The target is the delta subunit of ATP synthase from Flavobacterium, or possibly one domain of it. The site is an almost entirely helical surface that mixes charged and hydrophobic side chains.

Target sequence: MSGTRATIRYAKAFLDLAISAGNEPEVYKDMALISSTINSNEELSSFIQNPTISVSLKQSALTEVFASATGLTKSLFRLLFENKRFEILADIVSQYVLMSDENNGFQVVTVTTAIAMDAVLEAKVSDKIKEFSDKKITIVNTIDPAIIGGFILRIGDKEYNASVANRLQVLKRELSN

The binder is an antibody Fv, starting from: VH: EVQLVESGGGLVKPGGSLKLSCAASGFTFSNFWMSWVRQTPEKRLEWVATINKNGGSTSYPDSVKGRFTISRDNAKNTLYLQMSSLRSEDTAMYYCARGGSLFAYWGQGTLVTVSS VL: DIEMTQSHKFMSTSVGDRVSITCKASQDIEFLVAWYQQKPGQSPKLLLYSMLRFLTGVPDRFTGSGSGTDFTFTISSVNAEDLAVYYCQQADDKPPTFGGGTKVEIK

Predicted starting complex, target first:
Amino acid sequence: MSGTRATIRYAKAFLDLAISAGNEPEVYKDMALISSTINSNEELSSFIQNPTISVSLKQSALTEVFASATGLTKSLFRLLFENKRFEILADIVSQYVLMSDENNGFQVVTVTTAIAMDAVLEAKVSDKIKEFSDKKITIVNTIDPAIIGGFILRIGDKEYNASVANRLQVLKRELSN
Amino acid sequence: EVQLVESGGGLVKPGGSLKLSCAASGFTFSNFWMSWVRQTPEKRLEWVATINKNGGSTSYPDSVKGRFTISRDNAKNTLYLQMSSLRSEDTAMYYCARGGSLFAYWGQGTLVTVSS
Amino acid sequence: DIEMTQSHKFMSTSVGDRVSITCKASQDIEFLVAWYQQKPGQSPKLLLYSMLRFLTGVPDRFTGSGSGTDFTFTISSVNAEDLAVYYCQQADDKPPTFGGGTKVEIK
Repeated sequence: MSGTRATIRYAKAFLDLAISAGNEPEVYKDMALISSTINSNEELSSFIQNPTISVSLKQSALTEVFASATGLTKSLFRLLFENKRFEILADIVSQYVLMSDENNGFQVVTVTTAIAMDAVLEAKVSDKIKEFSDKKITIVNTIDPAIIGGFILRIGDKEYNASVANRLQVLKRELSN
Repeated sequence: EVQLVESGGGLVKPGGSLKLSCAASGFTFSNFWMSWVRQTPEKRLEWVATINKNGGSTSYPDSVKGRFTISRDNAKNTLYLQMSSLRSEDTAMYYCARGGSLFAYWGQGTLVTVSS
Repeated sequence: DIEMTQSHKFMSTSVGDRVSITCKASQDIEFLVAWYQQKPGQSPKLLLYSMLRFLTGVPDRFTGSGSGTDFTFTISSVNAEDLAVYYCQQADDKPPTFGGGTKVEIK
């Protein structure tokens, strides 16, 4: 059985608690910060994933790294310590943010890029998204080198394909006729 | 403090209709999901309806779907439950609750009796 | 729907005793269980969810344990004020569903 089901159950438990306590915005900030920090720091990610590192040390380190986090967020680290499941922490916090955004009516936008987005590409993507939606946006970036360059946006049922691969296919078709 | 005050309960005949209200105070009402939960004469607790923050999404169990409608007026800080086609098994204490699937704050309840 | 079963409707105890209330889910809900206390003439009060105490006012003597389908709510040393009906509730899947309740009484 995959960790995806456990990830959803942890995220749901903490979202339910945050909503009930009325501190969902503060917990959201914590979860988003944890997610971005793990995703941008390979040393931290490797530390969390390393099975030879004790769960006690993982709890202590994460509590120190995120010392300013809410008590509810720190209870997540304690629960993962008790269940010995720190390896799914990144997935839990990402799922929490997604569930919270969906509950608040945010528009989820999928962006496919050939490589990780830099600041220039992020600006172009953000500008293009504003043409389709005036809602607050949650971006899910997927990397697919097969598109060669540019990006593909998917917003609900709509797709905007500004990839290099697409432009080459269009050019190929035009030249064949 | 958080206060939820239900009203609108009473005696009604089978097939009848009734609209419950819940006045909310002590918190920013529009920031929270709200629910109705009922307690039968046998003291069993049953979830009845949930509505999201802006009223755009609602949900119900099969036992009341199509007969009950949850709604809210965020300008008046009030939650509603419109009940129709009432049956004897709908007899219960109806509680207004803050939350979607985890109910931390409850009102005192309003009694609905469905009887000939 | 996920059924939640509390096999004992009543439990007799004495002040100072340890009491344990059981709850069984009809399918694996991992740890997504809540416990409520309802004193006579009052509405239910949330005590625990996923073995975590609700953040304000819940005494340390209340604990939850279990995973999968079998869950236990424990009062480590019963006080007179703990005489109530206790309900479990699953929050894993819709609809949220409650156990039938267990009344704790002093003999």

HC and LC mark the binder's heavy and light chain residues, numbered sequentially along each chain rather than by an antibody scheme. Every structure and outcome here is computed, with no assay behind it. Each variant is made from, and compared with, the best design so far, called the reference.

The first variant, containing LC Asp92 to Gln, is predicted to bind more loosely. In the starting design, this CDR-L3 aspartate forms salt bridges with target Arg5 and Arg9. Glutamine can hydrogen bond but carries no charge, so losing those pairings is the likely cost, although the variant's pose is too uncertain to confirm it.

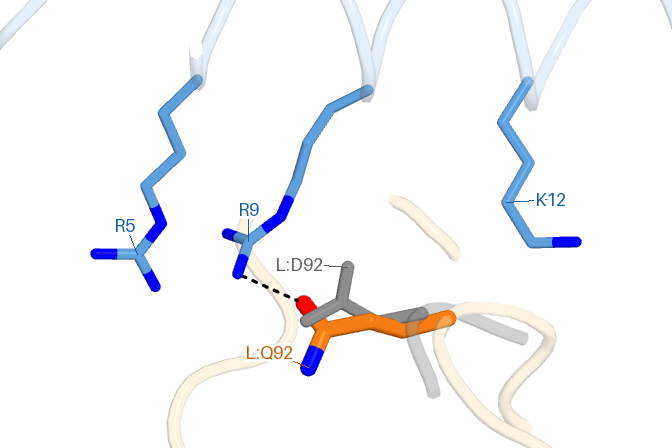
LC Asp92 to Gln near target Arg5, Arg9 and Lys12, with the old side chain gray, the new one orange and target residues blue. Throughout, dashed lines are the polar contacts of just the one model drawn; some don't hold up in repeat predictions, and the text doesn't count them.

With LC Tyr49 to Gln, predicted affinity drops sharply. This framework tyrosine lies against target Ala13, Asp16 and Leu17 and hydrogen bonds to Asp16. The variant cannot be placed reliably, but glutamine presumably lacks the broad surface that lets the ring cover this stretch of helix.

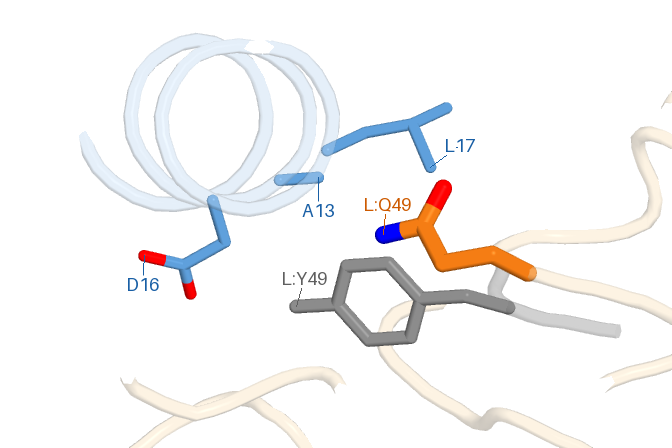
LC Tyr49 to Gln beside target Ala13, Asp16 and Leu17.

Think of HC Tyr105 to Glu plus LC Tyr49 to Arg as a downgrade to predicted binding. HC Tyr105, in CDR-H3, only grazes target Ser20, while LC Tyr49 has the fuller contacts just described. Arginine might seem a natural partner for target Asp16, yet no dependable pose emerges. Losing the LC ring is a plausible cause, but the two mutations cannot be separated here.

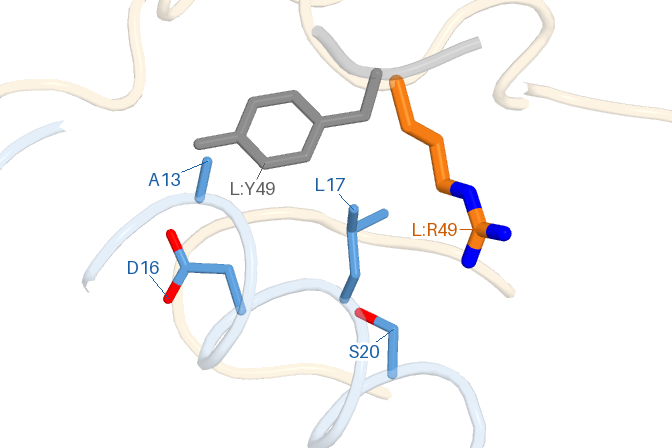
LC Tyr49 to Arg with target Ala13, Asp16, Leu17 and Ser20.

The variant combining LC Asp28 to Ser and LC Leu52 to Ala is expected to associate less readily than the reference. LC Asp28, in CDR-L1, holds target Arg9 through a salt bridge and a backbone hydrogen bond. LC Leu52, in CDR-L2, rests against target Phe14, Leu17 and Ser75. The new arrangement is uncertain, and the lost charge, the lost hydrophobic bulk or both could be responsible.

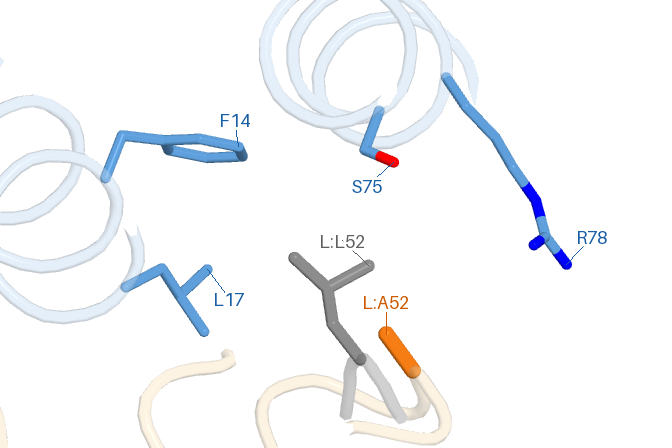
LC Leu52 to Ala with target Phe14, Leu17, Ser75 and Arg78.

The sequence containing LC Glu30 to Gly is predicted to bind far more tightly, and it replaces the starting design as the reference. The CDR-L1 glutamate lies along target Arg9 and forms a salt bridge with it, whereas glycine hardly reaches that residue. The contacts alone don't explain the gain. Glycine may allow a more comfortable loop shape, or ease the crowding of acidic groups around one arginine.

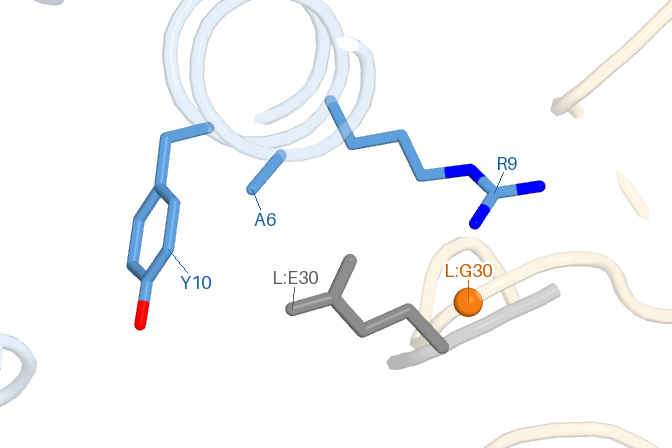
LC Glu30 to Gly near target Ala6, Arg9 and Tyr10.

The HC Gly100 to Ser variant's computed affinity increases, so this mutation is carried forward too. Neither residue makes a lasting contact with the target from this CDR-H3 position. Any explanation is therefore indirect: perhaps serine, with its more restricted backbone, steadies the loop.

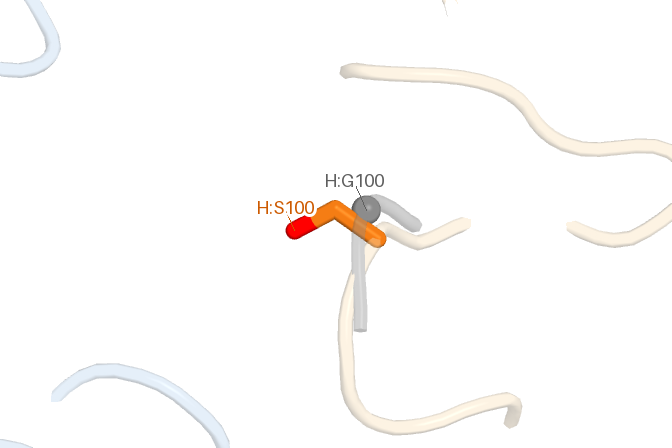
HC Gly100 to Ser, with no target residue close enough to draw.

LC Leu32 to Ser amounts to a large downgrade in modelled binding. This CDR-L1 leucine sits against target Arg9 and Ala13, and the serine variant has no trustworthy pose. Arginine's hydrocarbon stem and alanine's methyl group both offer nonpolar surface, which a small polar side chain probably leaves uncovered.

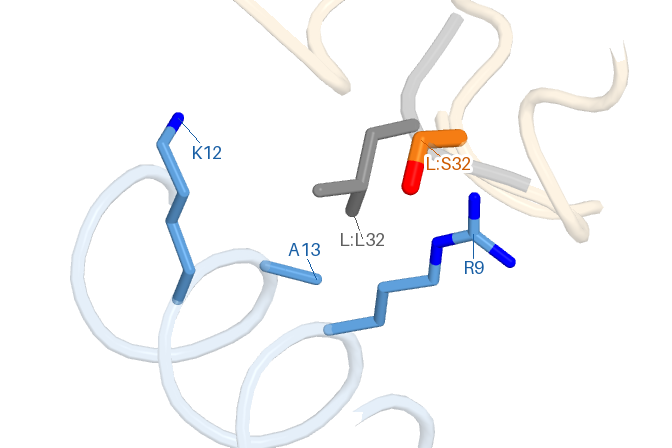
LC Leu32 to Ser beside target Arg9, Lys12 and Ala13.

The LC Phe54 to Tyr variant is predicted to associate about as readily as the reference. In CDR-L2, phenylalanine leans on target Ser20, while tyrosine meets Leu17 and Leu72 instead. This looks like an even trade of one packing arrangement for another, and the reference keeps phenylalanine.

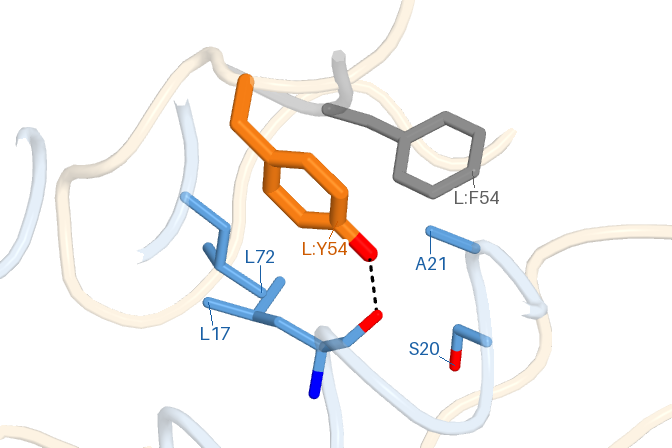
LC Phe54 to Tyr, with the old binder laid onto the new pose, near target Leu17, Ser20, Ala21 and Leu72.

The sequence containing LC Phe31 to Ile and LC Arg53 to Pro binds more tightly in the prediction, and both mutations enter the reference. In CDR-L1, phenylalanine spreads across target Met1, Arg9 and Tyr10. Isoleucine keeps only Tyr10, while neighboring LC Leu32 picks up target Lys12. LC position 53, in CDR-L2, has no consistent target contact before or after. A snugger CDR-L1 or a proline-stiffened CDR-L2 could account for the gain, but neither mutation is tested alone.

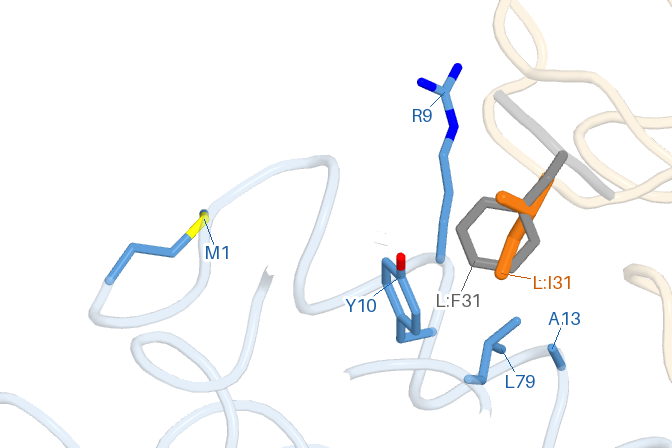
LC Phe31 to Ile among target Met1, Arg9, Tyr10, Ala13 and Leu79.

With HC Ala104 to Leu, predicted affinity decreases. The CDR-H3 alanine just brushes target Ser20, and leucine presses against it. Elsewhere, HC Phe32 gains target Gly22, LC Leu52 gains target Leu79, and LC Leu55 gains target Leu17. However, LC Phe54 loses target Ser20 and Ala21. The extra bulk may displace that ring at a cost the new contacts don't repay.

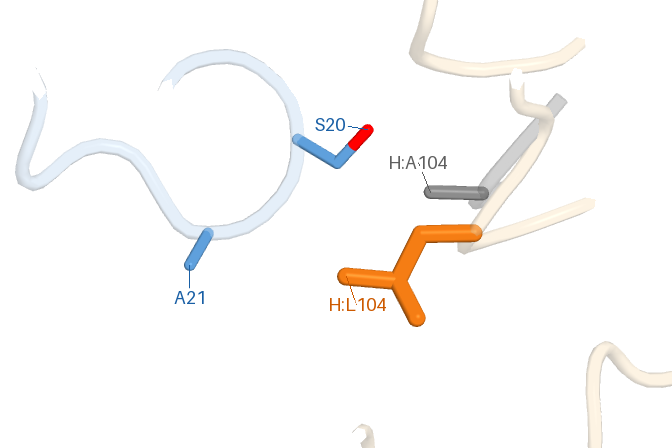
HC Ala104 to Leu next to target Ser20 and Ala21.

Think of LC Tyr49 to Trp as a major downgrade to expected binding. Tryptophan still covers target Ala13, Asp16 and Leu17, but its hydrogen bond goes to the Ala13 backbone rather than to Asp16. LC Leu52 also gains target Ser75, and LC Phe54 gains target Leu17. Taken with the glutamine and arginine variants, this suggests that the position needs tyrosine's particular combination of ring size and a hydroxyl that reaches target Asp16.

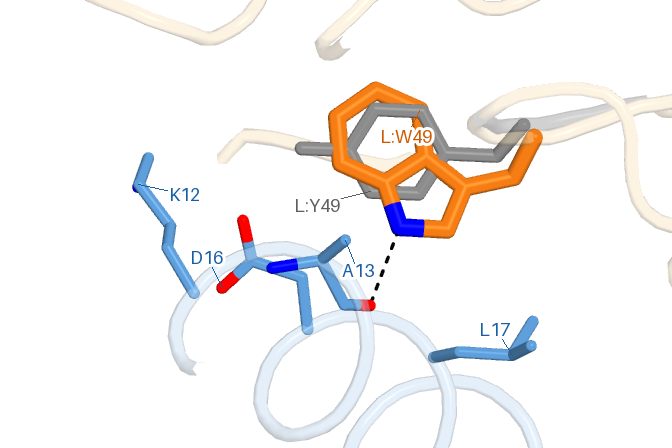
LC Tyr49 to Trp with target Lys12, Ala13, Asp16 and Leu17.

As modelled, the HC Phe32 to Tyr variant associates about as readily as the reference. The CDR-H1 phenylalanine skims target Ile19 and Gly22, whereas tyrosine settles against Ile19. HC Lys53 gains a hydrogen bond to the backbone of target Asn103, while LC Ala91 loses its backbone hydrogen bond to target Lys12. These changes may cancel, and the mutation is not kept.

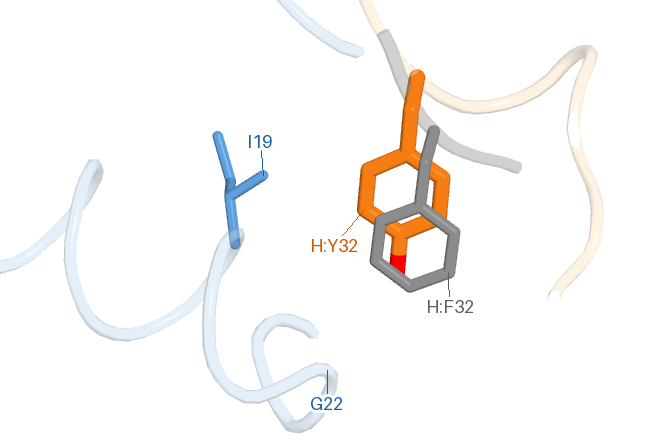
HC Phe32 to Tyr near target Ile19 and Gly22.

The sequence containing HC Tyr105 to Phe is predicted to bind with essentially unchanged tightness. Either ring makes only glancing contact with target Ser20, so the hydroxyl appears to contribute little. Tyrosine stays in the reference.

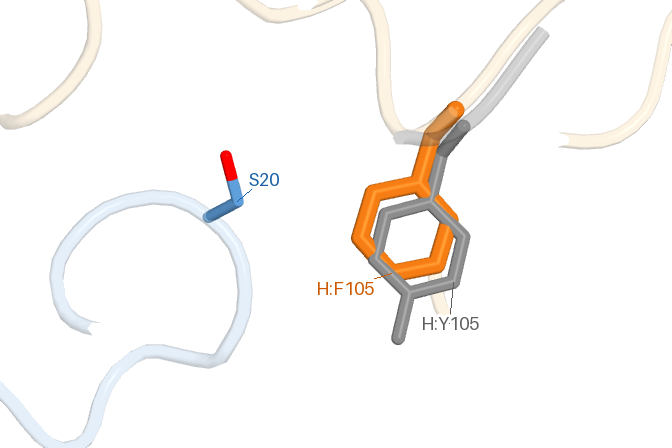
HC Tyr105 to Phe beside target Ser20.

The LC Leu52 to Asp variant's computed affinity falls steeply. Leucine nestles against target Phe14 and Leu17, while aspartate finds no stable partner. LC Phe54 shifts from target Ser20 and Ala21 to Phe14 and Leu72, and HC Phe32 gains target Gly22. A carboxylate is costly to strip of water and probably suits this hydrophobic patch poorly. A need for nonpolar bulk would also fit the earlier double variant with alanine here.

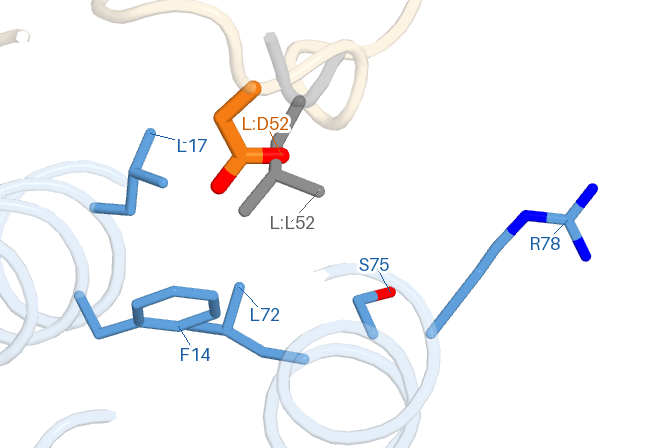
LC Leu52 to Asp with target Phe14, Leu17, Leu72, Ser75 and Arg78.

The best design overall carries HC Gly100 to Ser, LC Glu30 to Gly, LC Phe31 to Ile and LC Arg53 to Pro. It is predicted to bind far better than the start, and its interface is modelled with confidence.

Final sequence: VH: EVQLVESGGGLVKPGGSLKLSCAASGFTFSNFWMSWVRQTPEKRLEWVATINKNGGSTSYPDSVKGRFTISRDNAKNTLYLQMSSLRSEDTAMYYCARGSSLFAYWGQGTLVTVSS VL: DIEMTQSHKFMSTSVGDRVSITCKASQDIGILVAWYQQKPGQSPKLLLYSMLPFLTGVPDRFTGSGSGTDFTFTISSVNAEDLAVYYCQQADDKPPTFGGGTKVEIK

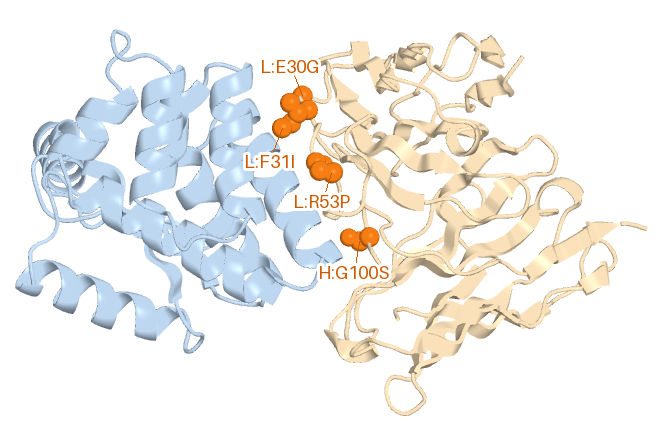
The whole final complex, with the target pale blue, the binder pale orange and side chains that differ from the start as orange spheres.

The predictions favor a binder whose light chain does most of the work, along the target helix from Arg9 to Ala21. At the center they favor tyrosine at LC 49, bonded to target Asp16, with leucine at LC 32 against target Arg9, Lys12 and Ala13, and leucine at LC 52 against target Phe14 and Leu17. Target Arg9 pairs with LC Asp92 and LC Asp28, though the latter is never tested alone, while LC 30 does much better as glycine than as another acid. LC Ile31 covers target Tyr10, and LC 54 accepts phenylalanine or tyrosine. HC Arg98, Ser101 and Leu102 add support at target Ser20, Lys12 and Asp16 respectively, with serine preferred over glycine at HC 100.

The same predictions argue against replacing LC Tyr49, neutralizing LC Asp92, putting small polar or charged residues at LC 32 or LC 52, and adding bulk at HC 104, even when new contacts appear.